The target was a GyrI-like small molecule binding domain-containing protein from Bacillota, possibly one domain of it: MYFRYHVNYDSPKTGQPVGLFVAVWHLVGKCLTEEETQEYWKNRKYFEEALPIPPFYSDGNTIGAVTWFKNNDKTSKLVNKLEFYFRMLKKYNVSVEVTETDSPGKIIYEDDYQVGVVASDIEK

The starting binder was a 125-residue nanobody (VHH): QVQLQESGGGLVQAGGSLRLSCAASGRTSSIYETGWFRQAPGKEREFVAAITSDGSVTKYVDSVKGRFTISRDNSKNTVYLEMNSLKPEDTAVYYCGAALKKGLLSSPPKNYDYWGQGTQVTVSS

Residues are numbered sequentially along each chain, not by an antibody scheme. All structures and outcomes here were predicted by computation, and none was measured experimentally.

The site combined strands and a neighbouring helical surface. In the binder's CDR2, Thr58 paired its backbone with target Val96 and Val98, while Val57 lay against both valines, Tyr5 and Phe86. Binder Asp54 and Ser56 met target Lys90, binder Lys59 formed a salt bridge with target Glu100, and framework Tyr60 rested on target Glu97. From CDR3, Leu104 and Leu105 reached target Val79 and Val98, respectively. Each variant carried swaps in the binder and was compared with the running best, initially the starting design.

Swapping Ser56 to Leu weakened the modelled interaction. Serine had rested against target Lys90, and the variant could not be placed reliably. A small hydroxyl side chain may suit that charged neighbour better than a bulky hydrocarbon.

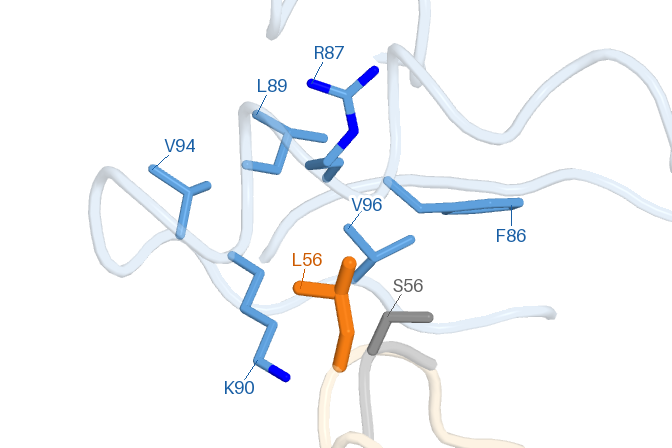
Ser56 to Leu near target Phe86 and Lys90, with the old side chain gray, the new one orange and target residues blue. These views use one predicted model apiece and draw its polar contacts as dashes; only those that persist from model to model count as bonds in the text.

Leu104 to Gly with Ser107 to Gln produced a large predicted loss. Leucine had covered target Val79, whereas serine only grazed target Glu100. Lost hydrophobic contact is a plausible cause, but no dependable complex emerged and the swaps were not separated.

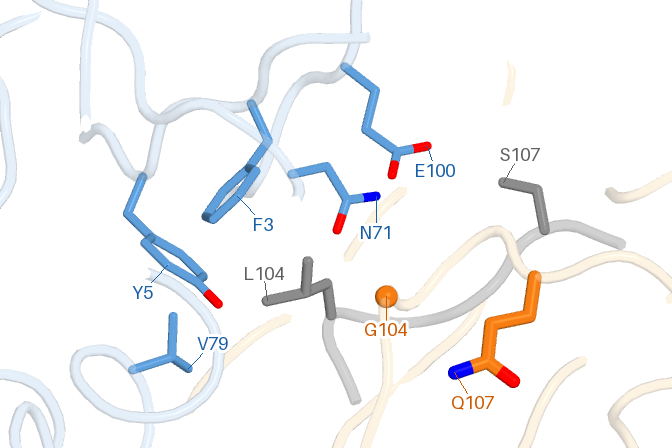
Leu104 to Gly and Ser107 to Gln, overlaid on the earlier pose near target Val79 and Glu100.

The Gly55 to Ile variant ranked far lower than the running best. Glycine had made only glancing contact with target Lys90. With the variant's placement uncertain, one possibility is that a side chain branching close to the backbone fitted this loop poorly.

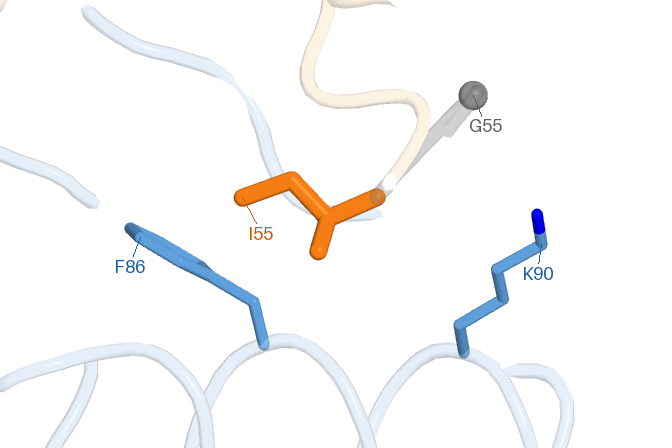
Gly55 to Ile, overlaid on the earlier pose beside target Phe86 and Lys90.

Changing Asp54 to Thr was expected to reduce affinity. Aspartate had made a backbone hydrogen bond to target Lys90, and its negative charge may have complemented the lysine. Threonine is neutral, and its contacts could not be assigned with confidence.

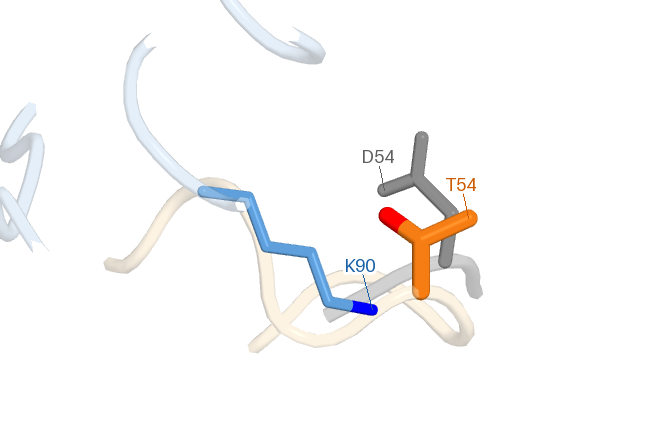
Asp54 to Thr beside target Lys90.

Asp54 to Ser scored below the running best, again without a reliable binding geometry. Since both branched and unbranched replacements fell short, aspartate's charge or its influence on loop shape probably mattered more than size.

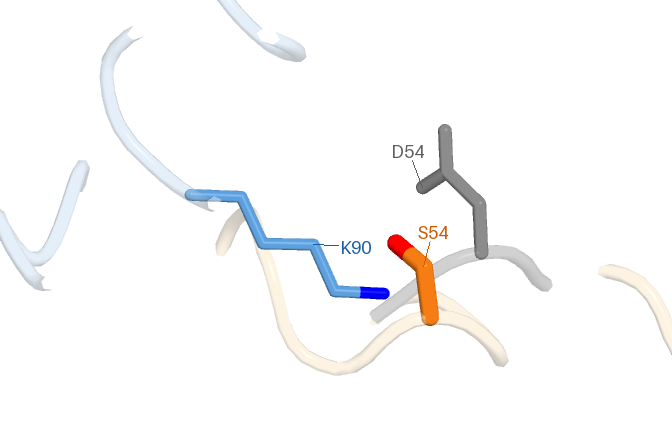
Asp54 to Ser beside target Lys90.

With Leu104 to Thr, the modelled interaction became much weaker. Leucine's contact with target Val79 gave way to an unresolved interface. This single swap suggested that a shorter, more polar side chain served that hydrophobic surface poorly.

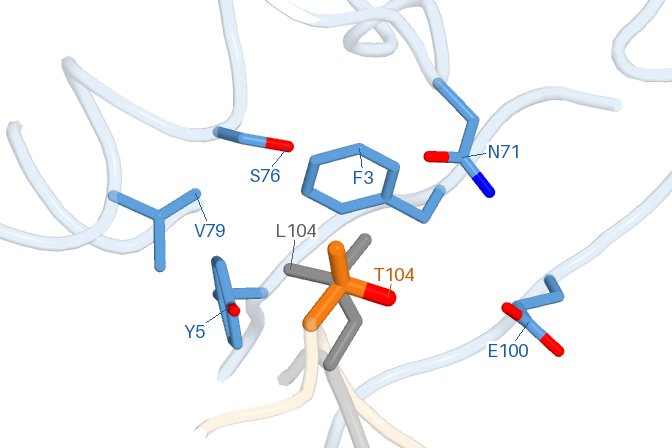
Leu104 to Thr, overlaid on the earlier pose near target Phe3, Tyr5 and Val79.

Combining Lys59 to Thr with Leu104 to Phe gave a predicted loss. Lysine had lain along target Val98 and paired with Glu100, while leucine had met target Val79. Threonine cannot make that salt bridge, and a rigid ring may fit less well than leucine. No trustworthy structure was available to distinguish these explanations.

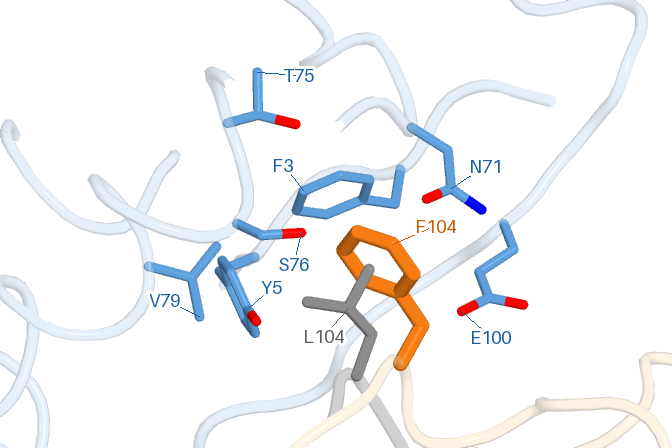
Leu104 to Phe near target Phe3, Tyr5 and Val79.

Swapping Gly55 to Tyr brought a large predicted gain, and this variant became the running best. Where glycine had merely brushed target Lys90, tyrosine lay against target Glu83, Phe86, Arg87 and Lys90 and hydrogen-bonded to Glu83. Binder Ser56 gained a hydrogen bond to target Lys90 as binder Asp54 lost its own, and binder Val57 lost contact with target Val98. Given the isoleucine result, bulk alone seemed insufficient. Tyrosine's flat ring and polar tip probably matched a helix offering both nonpolar surface and a carboxylate.

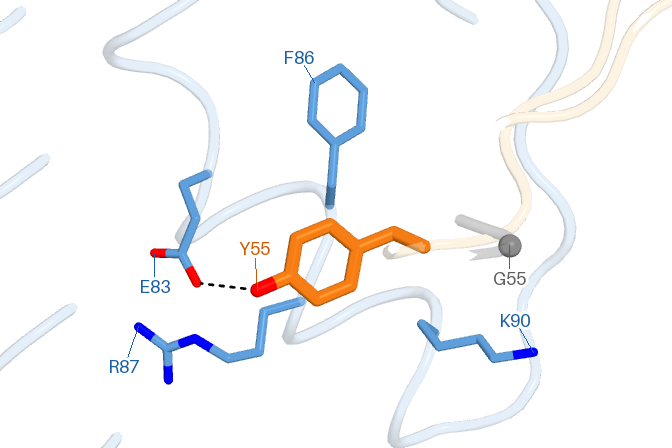
Gly55 to Tyr with target Glu83, Phe86, Arg87 and Lys90.

Val57 to Ile with Thr58 to Val left the ranking essentially unchanged, and neither swap was retained. Isoleucine met target Tyr5, Phe86 and Val96 just as valine had. Position 58 kept its backbone pairing, trading a side-chain hydrogen bond to the backbone of target Val96 for contact with target Glu97. Both swaps preserved the beta-branched shape that suits strands, which may explain the tolerance.

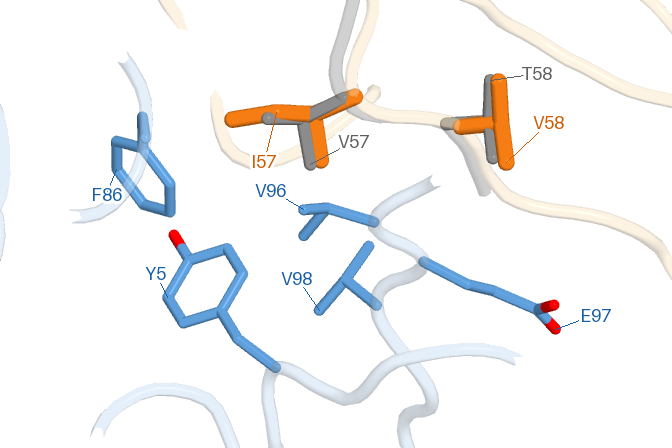
Val57 to Ile and Thr58 to Val with target Tyr5, Phe86, Val96, Glu97 and Val98.

A variant pairing Tyr55 to Gly with Leu104 to Pro scored far below the running best. It had no credible docked arrangement, and lacked both the ring against the target helix and the leucine, which by now rested on target Phe3. The reversion probably cost much on its own, so proline's share remained unclear.

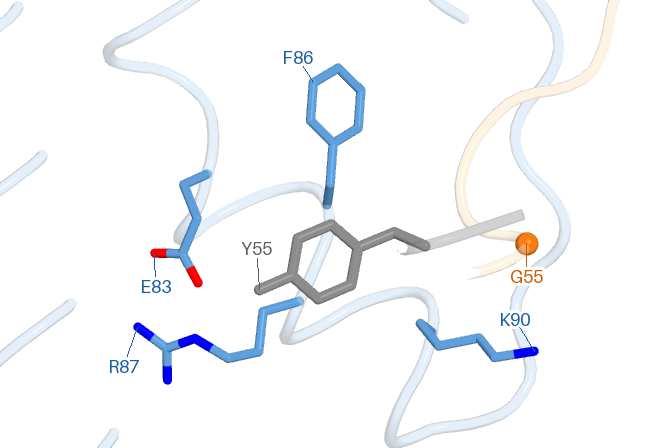
Tyr55 to Gly, overlaid on the earlier pose with target Glu83, Phe86, Arg87 and Lys90.

Ala99 to Gly with Pro108 to Lys strengthened the modelled interaction, and both swaps were carried forward. Neither CDR3 position touched the target consistently, before or after, so contacts did not explain the result. Both swaps allow more backbone freedom, which might have helped the loop settle.

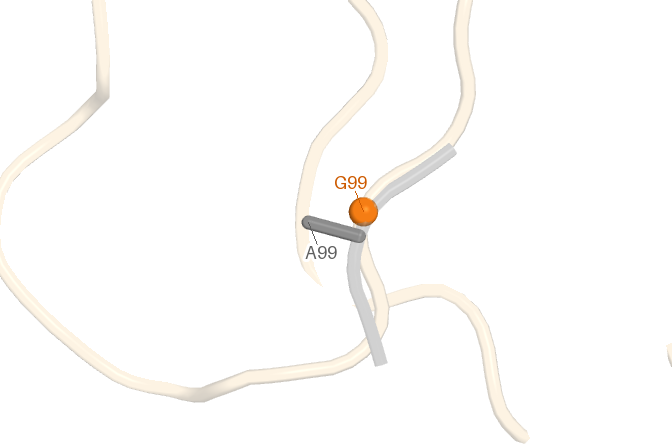
Ala99 to Gly, with no target residue near enough to be drawn.

Changing Glu33 to Gln was expected to enhance affinity, and the swap joined the running best. It removed a negative charge from CDR1 with little change in size. Neither residue held a lasting target contact, so any benefit was presumably indirect.

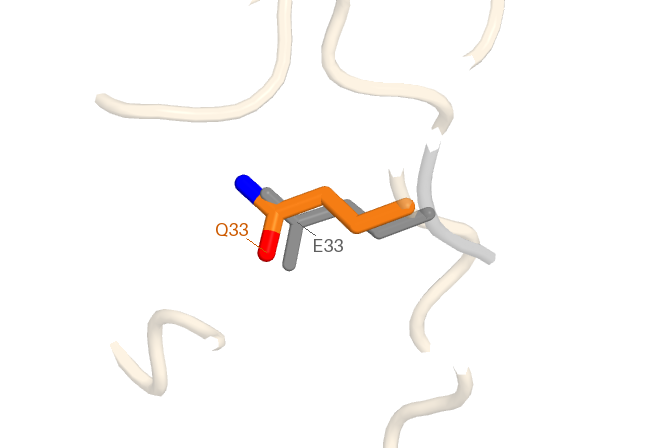
Glu33 to Gln, with no target residue within drawing range.

Val57 to Ala caused a large predicted loss. Valine had nestled among target Tyr5, Phe86 and Val96, whereas the variant could not be positioned with confidence. Alanine's methyl group was probably too small for a hydrophobic patch that valine and isoleucine both reached.

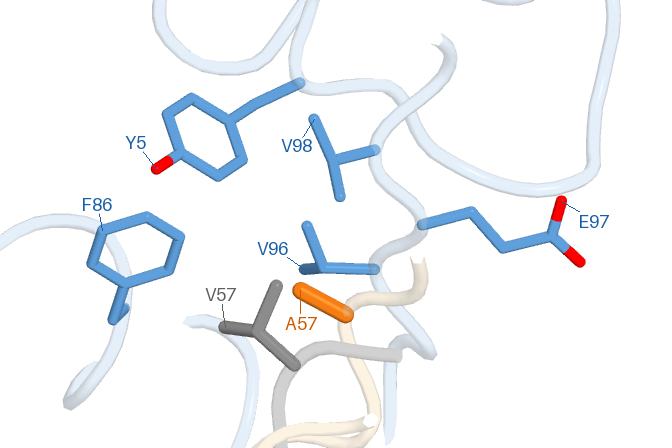
Val57 to Ala near target Tyr5, Phe86 and Val96.

The Gly103 to Phe variant ranked far lower. Glycine had skimmed target Val79 and Asn80, and phenylalanine found no persistent partner, although binder Leu104 regained contact with target Val79. These contacts hardly accounted for so large a drop; the loop may need glycine's small size or flexibility.

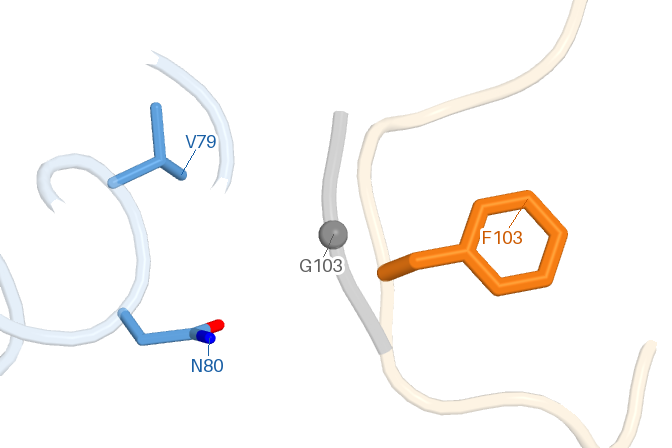
Gly103 to Phe near target Val79 and Asn80.

With Gly103 to Gln and Leu104 to Tyr together, the modelled interaction grew much weaker. Glutamine made no stable target contact. Tyrosine exchanged leucine's contact with target Phe3 for target Ser76 and Val79, hydrogen-bonding to the serine, while binder Leu105 lost target Val98. The new contacts apparently did not offset the disturbance to CDR3, though neither swap could be blamed alone.

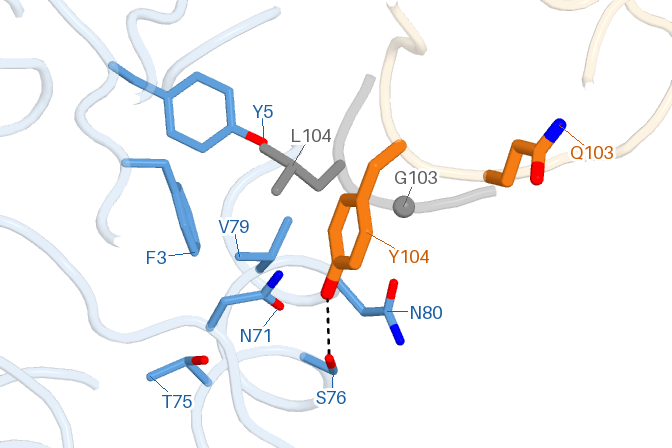
Gly103 to Gln and Leu104 to Tyr near target Phe3, Ser76, Val79 and Asn80.

The best design overall carried Gly55 to Tyr, Ala99 to Gly, Pro108 to Lys and Glu33 to Gln. It ranked far higher than the start and had a confidently predicted interface.

Its sequence was: QVQLQESGGGLVQAGGSLRLSCAASGRTSSIYQTGWFRQAPGKEREFVAAITSDYSVTKYVDSVKGRFTISRDNSKNTVYLEMNSLKPEDTAVYYCGAGLKKGLLSSKPKNYDYWGQGTQVTVSS

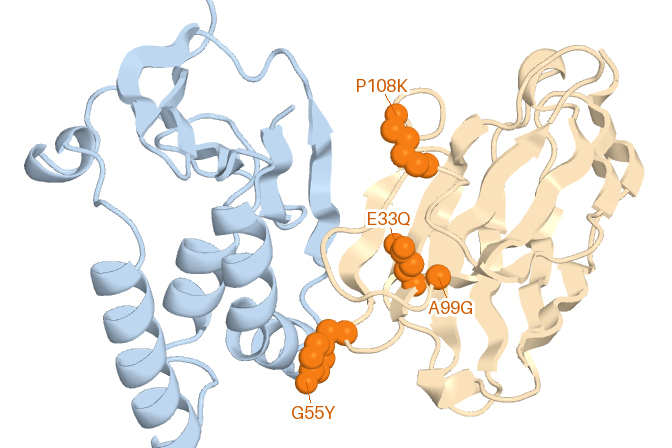
The final complex, with the target pale blue, the binder pale orange and side chains that differ from the start as orange spheres.

Against this target, the predictions favored an interface centred on the binder's CDR2. Tyr55 supplied an aromatic ring and a hydrogen bond to the target helix around Glu83, and small, polar Ser56 bonded to target Lys90. Position 57 suited a branched hydrophobic side chain against target Tyr5, Phe86 and Val96, while position 58 paired its backbone with the target strand. Binder Lys59 and framework Lys65 complemented target Glu100 and Glu97, respectively, with binder Tyr60 also against Glu97. In CDR3, Leu104 and Leu105 covered target Phe3 and Val98. Away from direct contact, the predictions favored neutral Gln33 and the pairing of Gly99 with Lys108.

They disfavored isoleucine at binder position 55, leucine at 56, alanine at 57, phenylalanine at 103, and serine or threonine in place of Asp54. Every variant that replaced Leu104 also ranked lower, although only threonine was tested there alone.